Substitutions in an antibody Fv modelled against IscX

The site on IscX, an Fe-S assembly protein from Actinomycetes, posed a problem of mixed chemistry. Its helices and loops carried basic, acidic and hydrophobic side chains close together, so a binder had to accommodate charges of both signs while covering the nonpolar surface between them.

Target sequence: MRWTDIQQIAARLAAKHPDRAPLSVEFPEVRDLVIGLEGFSDDPARYNVRILESIQLAWSDRRNGSDASNGSGGKD

Starting antibody Fv, heavy and light variable domains: VH: QVQLQQWGAGLLKPSETLSLTCAVYGGSFSGYHWSWIRQPPGKGLEWIGEIRQRGITTYNPSLKSRVTMSVDTSKNQFSLKVSSVTAADTAVYFCARIIIFTEAMDVWGKGTTVTVSS VL: QSVLTQPPSASGTPGQRVSISCSGSSSNIGGYDVWWYQQLPGTAPKLLIFDNKERPSGVPDRFSGSKSGTSASLAISGLRSEDEADYYCAASGYSGYIVVFGTGTKVTVL

The predicted pose of the binder on its target:
């Protein structure tokens, strides 16, 4: 699982941290939580803030039960 | 392949609002970030800002008070407004696609010349 | 530093090697990756180097990038007349979202 696997990372974070509010987690902690996931196999230094923001947003969508915008797997 | 087409008014008077639009063809709009860059005549590139998912924006601090960017995902378009223009805003304006994982601006529009009369 | 410093010009004859420096600080190049853009006269910039040294598909291997500390360098080996262009480095600054461009270098092929 690499930094580019945004949706997989977000699913793992949502499962591992059900009590966290993702939008209140600051980017340094988002980074550290991703690095601490089992199966994370990328260079820990090869992140950027746009990747961390994308992970945070995707994690928030899964935590809140958000549907895909076009009804994939649910409704909007 | 992916192309960016841009348009907007090319001649403005001082105090007017510059308004430019960039449309994305031949590729996905989602999954990328979008940027505006300008180049005054005979000078270097100046980053204006970018717009990301959910309309999240970041602007060059020197321009932040006058700049607004927006997206229209139904049209695969993003836009720039610069308020209260002066002669210092005379430049060629480019739109660009940002690849999230490399942060690179890998596709650019052809540019729109904007002249603000003195 | 709100801009990356480049020499205003560089020149060489066909076949020579030309290097362009890009000087920044710990808040940009020192902490973030560097890009290079080529701008042919009258055209939009084109991505030449990303991730400090990586070339996009279609960019010849005679273009090479490097980064050390708070500085970066672009080298053009086997200089050709079509390489006559302006070259800009870029890096993220501060929070990682702010993009800072270099001052630009005009390469002339003699």
């Amino acid at each position: 699982m690499r930094w580019t696997d945004i949706q997989q990372i977000a699913a793992r974070l949502a499962a591992k941290h059900p009590d966290r509010a993702p939008l209140s987690v600051e980017f340094p902690e988002v980074r550290d939580l991703v690095i601490g996931l089992e199966g994370f196999s990328d260079d820990p230094a090869r992140y950027n803030v746009r990747i961390l923001e994308s992970i945070q947003l995707a994690w928030s969508d899964r935590r809140n039960g958000s549907d895909a915008s076009n009804g994939s797997g649910g409704k909007d | 392949q992916v192309q960016l087409q841009q348009w907007g008014a090319g001649l403005l008077k001082p105090s007017e609002t510059l308004s430019l639009t960039c449309a994305v063809y031949g590729g996905s709009f989602s999954g990328y970030h979008w940027s505006w860059i300008r180049q005054p005549p005979g000078k270097g590139l100046e980053w204006i800002g970018e717009i990301r998912q959910r309309g999240i924006t970041t602007y060059n601090p020197s321009l932040k008070s006058r700049v607004t960017m927006s997206v229209d995902t139904s049209k695969n378009q993003f836009s720039l407004k610069v308020s209260s223009v002066t002669a210092a805003d005379t430049a060629v304006y480019f739109c660009a696609r940002i690849i999230i994982f490399t942060e690179a601006m890998d596709v650019w529009g052809k540019g729109t010349t904007v002249t603000v009369s003195s | 530093q709100s801009v990356l410093t480049q020499p205003p010009s560089a020149s060489g004859t066909p076949g020579q090697r030309v290097s362009i420096s890009c000087s920044g600080s710990s808040s940009n190049i020192g902490g973030y990756d560097v890009w290079w853009y080529q701008q042919l006269p009258g055209t939009a910039p084109k991505l030449l180097i990303f991730d400090n040294k990586e070339r996009p598909s279609g960019v010849p291997d005679r273009f090479s990038g490097s980064k050390s500390g708070t500085s970066a360098s672009l080298a053009i080996s086997g200089l050709r007349s079509e390489d006559e262009a302006d070259y800009y480095c870029a890096a993220s600054g501060y929070s990682g979202y702010i993009v800072v461009f270099g001052t630009g270098t005009k390469v002339t092929v003699l």

All structures and binding effects were predicted by computation, and none came from experiment. Residues were numbered sequentially along each chain rather than by an antibody convention, with binder residues marked heavy or light. Each round was built on and compared with the best design so far, called the baseline.

Round 1. Heavy R54H + light V99Y left the design about as likely to bind, by the model, and the baseline stayed unchanged. In CDR-H2, heavy R54 had rested against target L57 and formed a salt bridge with target D61. Histidine kept the packing and offered the aspartate a hydrogen bond instead. Light position 99 only grazed target R50 as either residue. Elsewhere, heavy H33 and I98 gained contacts with target R50, and heavy I56 with target L57, while light G96 and Y97 lost their backbone hydrogen bonds to target R50. These gains and losses may have offset one another.

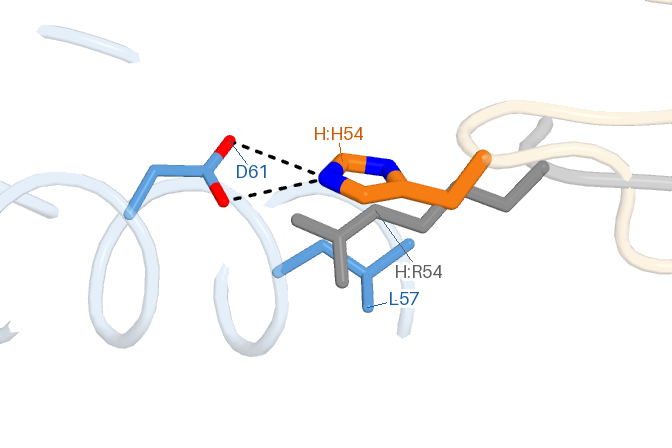
Heavy R54H beside target L57 and D61, with the old side chain in gray, the new one in orange and target residues in blue. Here and below, any dashes link polar atoms that lie close in one sampled model; the description keeps to bonds found in a majority of the models.

Round 2. Heavy R52P made binding far less likely, by the model, and was discarded. The CDR-H2 arginine had lain against target E53 and formed a salt bridge with it, whereas the proline variant could not be placed reliably on the target. Loss of the charge pair was a plausible cause, and proline may also have distorted the loop backbone.

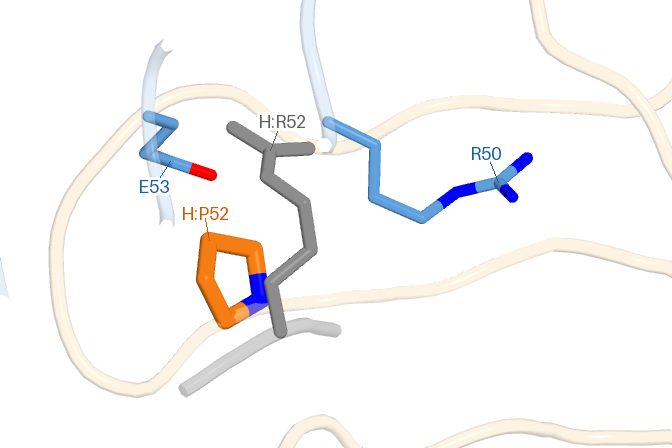
Heavy R52P with target R50 and E53.

Round 3. With light G96L, the model judged the design less likely to bind, and glycine was retained. This CDR-H3-independent contact in CDR-L3 had been a hydrogen bond from the glycine backbone to target R50. Leucine lost the bond and leaned on target V49 instead. The added nonpolar contact apparently did not compensate, perhaps because the bond depended on a backbone shape that glycine adopted more easily.

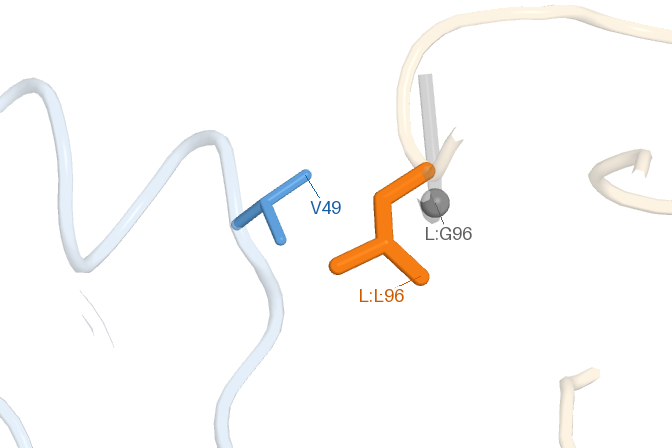
Light G96L with target V49.

Round 4. Heavy Q53H lowered the modelled likelihood of binding and was not kept. In CDR-H2, glutamine had both hydrogen-bonded to target S54 and packed against target L57. Histidine preserved only the hydrogen bond, suggesting that its rigid ring could not serve both neighbours as the flexible glutamine had.

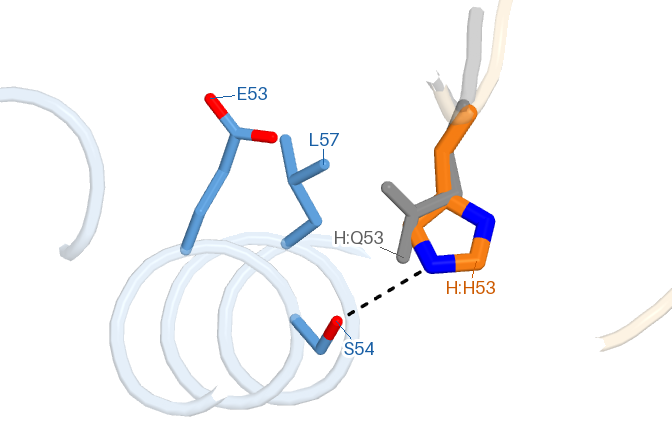
Heavy Q53H with target E53, S54 and L57.

Round 5. The heavy R54L variant was far less likely to bind, by the model, and was dropped. No dependable binding arrangement emerged. Leucine could in principle have matched the arginine's nonpolar contact with target L57, but it had no polar group for target D61. Together with the tolerated histidine variant of round 1, this suggested that the aspartate needed a polar partner, though not necessarily a charged one.

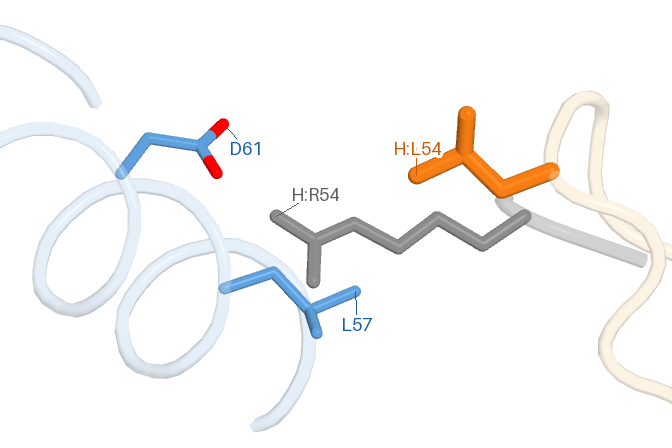
Heavy R54L, laid onto the earlier design's pose, with target L57 and D61.

Round 6. Light E54R made the design more likely to bind, by the model, and entered the baseline. Neither glutamate nor arginine at this CDR-L2 position touched the target consistently, so the contacts did not explain the gain. A longer-range effect of reversing the charge was possible.

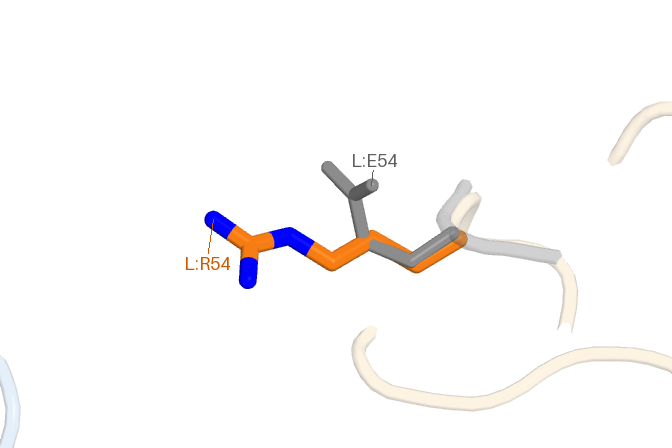
Light E54R, with no target residue close enough to be drawn.

Round 7. After heavy I98T, predicted binding was far less likely, so isoleucine stayed. This CDR-H3 residue had only brushed target R50, and threonine made no persistent target contact. So small a change in contact did not account for so large a loss. The isoleucine may have supported the loop's shape in a way that the smaller, more polar threonine could not.

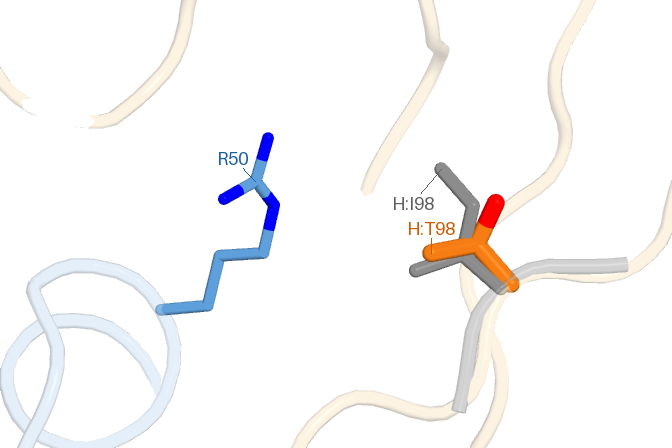
Heavy I98T with target R50.

Round 8. Heavy F101L gave a design less likely to bind, by the model, and was set aside. From CDR-H3, phenylalanine had covered target T4, I6 and I51 while its backbone hydrogen-bonded to target N48. Leucine kept that bond and the contact with target T4 but reached neither isoleucine. The broader aromatic ring was probably needed to span this hydrophobic patch.

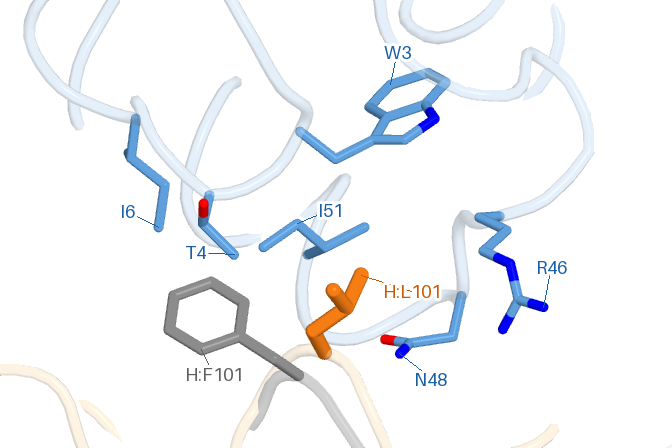
Heavy F101L with target W3, T4, I6, R46, N48 and I51.

Round 9. The model found light Y97S far less likely to bind, and the baseline stood. The CDR-L3 tyrosine had nestled against target F27, V49, R50 and E53. It had also hydrogen-bonded to target E53 and the backbone of target V49, and through its own backbone to target R50. The serine variant had no well-defined placement, probably because so short a side chain left the surface beneath the ring uncovered.

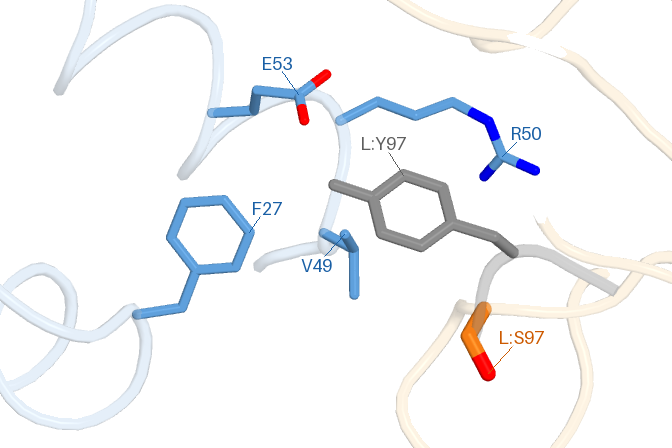
Light Y97S with target F27, V49, R50 and E53.

Round 10. Heavy Q53L sharply reduced the predicted likelihood of binding and was rejected. The model could not settle on a bound arrangement. Although similar to glutamine in size, leucine could not supply the hydrogen bond to target S54. Histidine had kept that bond and cost less in round 4, which suggested that the polar contact mattered more here than packing against target L57.

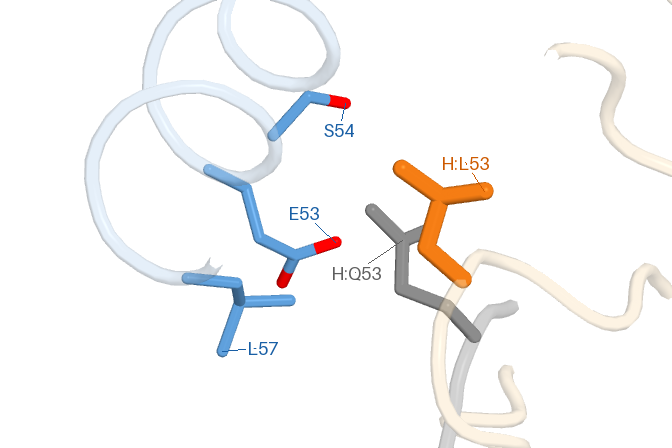
Heavy Q53L with target E53, S54 and L57.

Round 11. With heavy I100Y, the design was far less likely to bind, by the model, and the substitution was not carried forward. The CDR-H3 isoleucine had fitted against target R50 and I51, with a backbone hydrogen bond to target N48. The variant's position on the target was uncertain. Tyrosine may have been too bulky for this space, displacing the loop and its backbone bond.

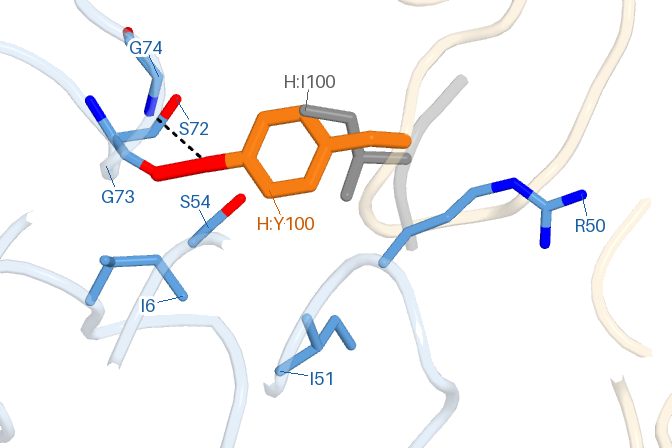
Heavy I100Y with target residues including I6, R50, I51 and S54.

Round 12. Light Y97F raised the modelled likelihood of binding and joined the baseline. Phenylalanine retained the packing against target F27, V49, R50 and E53, as well as the backbone hydrogen bond to target R50. The tyrosine's hydrogen bonds to target V49 and E53 disappeared, as did one from heavy R54 to the backbone of target L57. The ring therefore seemed to be the useful part. A hydroxyl must shed water to enter an interface, and its bonds here may not have repaid that cost.

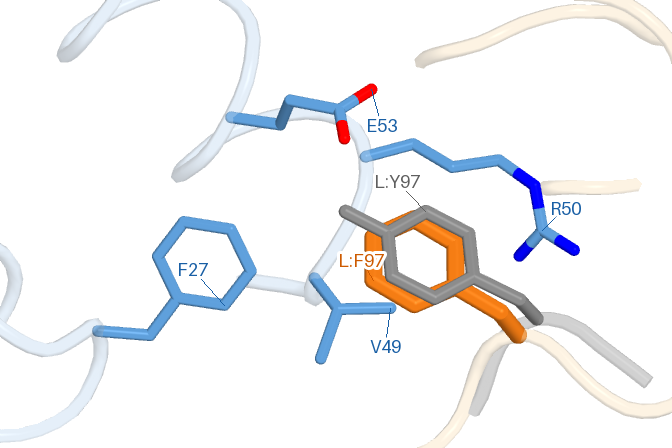
Light Y97F with target F27, V49, R50 and E53.

Round 13. Light D33R + light K53D produced a design more likely to bind, by the model, and both substitutions were carried forward. In CDR-L1, the aspartate had made no lasting target contact, whereas the longer arginine hydrogen-bonded to the backbone of target A45 and Y47. Light position 53, in CDR-L2, had no consistent target contact before or after. Arginine is well suited to donating hydrogen bonds to a loop's carbonyl groups, which offered a plausible explanation, but neither substitution was tested alone and the gain could be assigned only to the pair.

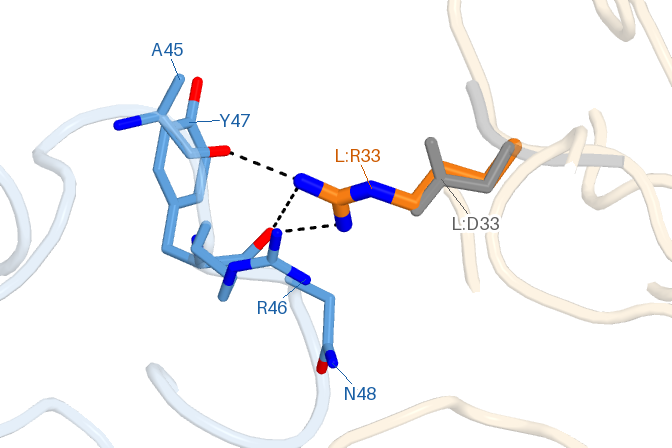
Light D33R with target A45, R46, Y47 and N48.

Round 14. Light F97I left the design less likely to bind, according to the model, so phenylalanine remained. Isoleucine held on to target V49 and R50, including the backbone hydrogen bond, but no longer reached target F27 or E53. Neighbouring light G96 lost its backbone bond to target R50, while heavy I56 came into contact with target E53. Hydrophobicity alone seemed insufficient without the breadth of a ring.

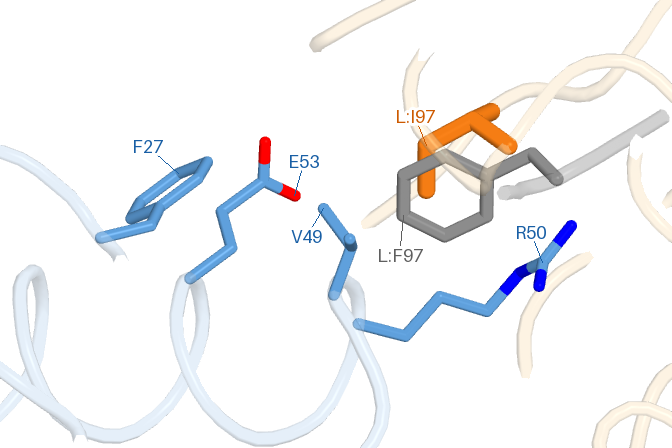
Light F97I with target F27, V49, R50 and E53.

Round 15. Heavy R52K + light G96F made predicted binding far less likely, and neither was kept. In the baseline, heavy R52 had formed a salt bridge with target E53, and light G96 a backbone hydrogen bond to target R50. The variant yielded no trustworthy complex. Lysine preserved the charge but not arginine's reach or hydrogen-bonding geometry, and phenylalanine added bulk where leucine had already fared poorly. Either change, or both, could have been responsible.

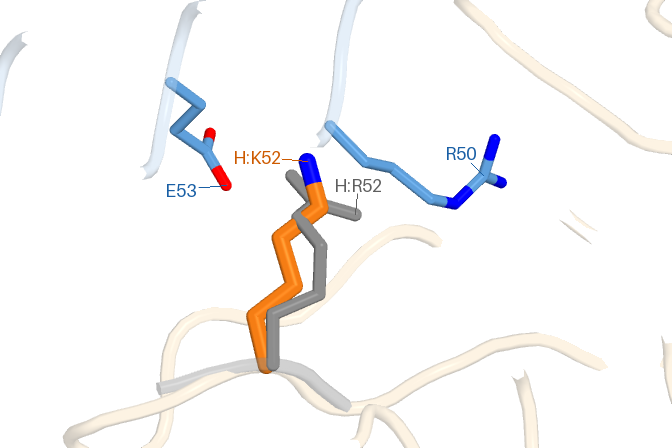
Heavy R52K, laid onto the earlier design's pose, with target R50 and E53.

Round 16. The light F97E variant was far less likely to bind, by the model, and was discarded. Glutamate kept the backbone hydrogen bond to target R50, but of the ring's packing partners it retained only target V49. Its negative charge sat near target E53, and heavy R52 came close to the similarly positive target R50. Lost packing and charge repulsion probably acted together.

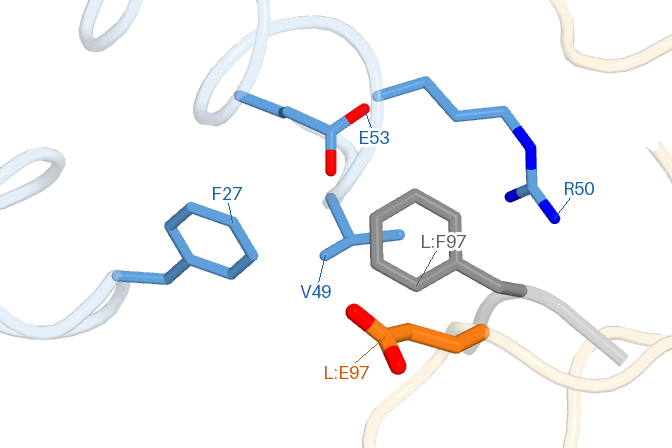
Light F97E with target F27, V49, R50 and E53.

The best design was the baseline established in round 13, carrying light D33R + K53D + E54R + Y97F with an unchanged heavy chain. By the model, it was far more likely to bind than the starting Fv, and its interface was predicted with confidence.

Final sequence: VH: QVQLQQWGAGLLKPSETLSLTCAVYGGSFSGYHWSWIRQPPGKGLEWIGEIRQRGITTYNPSLKSRVTMSVDTSKNQFSLKVSSVTAADTAVYFCARIIIFTEAMDVWGKGTTVTVSS VL: QSVLTQPPSASGTPGQRVSISCSGSSSNIGGYRVWWYQQLPGTAPKLLIFDNDRRPSGVPDRFSGSKSGTSASLAISGLRSEDEADYYCAASGYSGFIVVFGTGTKVTVL

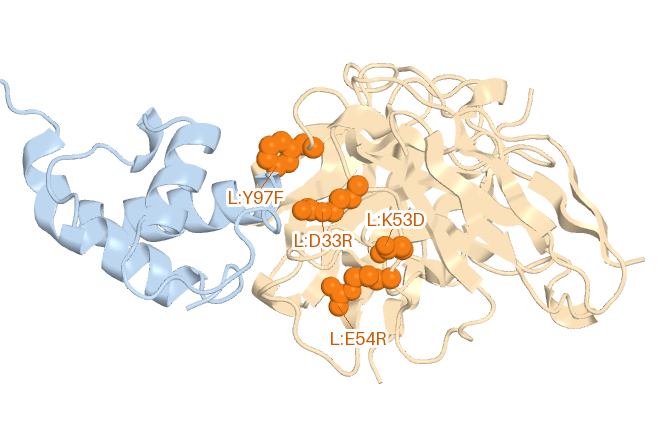
The whole final complex, with the target in pale blue, the binder in pale orange and side chains that differ from the start as orange spheres.

Overall, the predictions favored a binder that surrounded target R50, with salt bridges from heavy E50 and E103, packing from heavy H33 and I100, and backbone hydrogen bonds from light G96 and F97. Along the same target helix, they favored arginine at heavy 52 for target E53, glutamine at heavy 53 for target S54 and L57, and a hydrogen-bond donor at heavy 54 for target D61. Phenylalanine did best among the residues tried on both hydrophobic patches, at heavy 101 against target I6 and I51 and at light 97 against target F27 and V49. Light R33, introduced together with light D53, engaged the backbone of the target loop, and light D51 paired with target R46. Light R54 was favored for unclear reasons, despite ending near that same positive residue. The roles of heavy H33, E50 and E103 and light D51 rested on modelled contacts alone, since none was varied.

The predictions argued against removing the polar groups at heavy 52 to 54, adding bulk at light 96 or heavy 100, and replacing heavy I98 with a smaller polar residue. They also disfavored giving up the aromatic ring at heavy 101 or light 97, especially for a small polar or acidic side chain at light 97.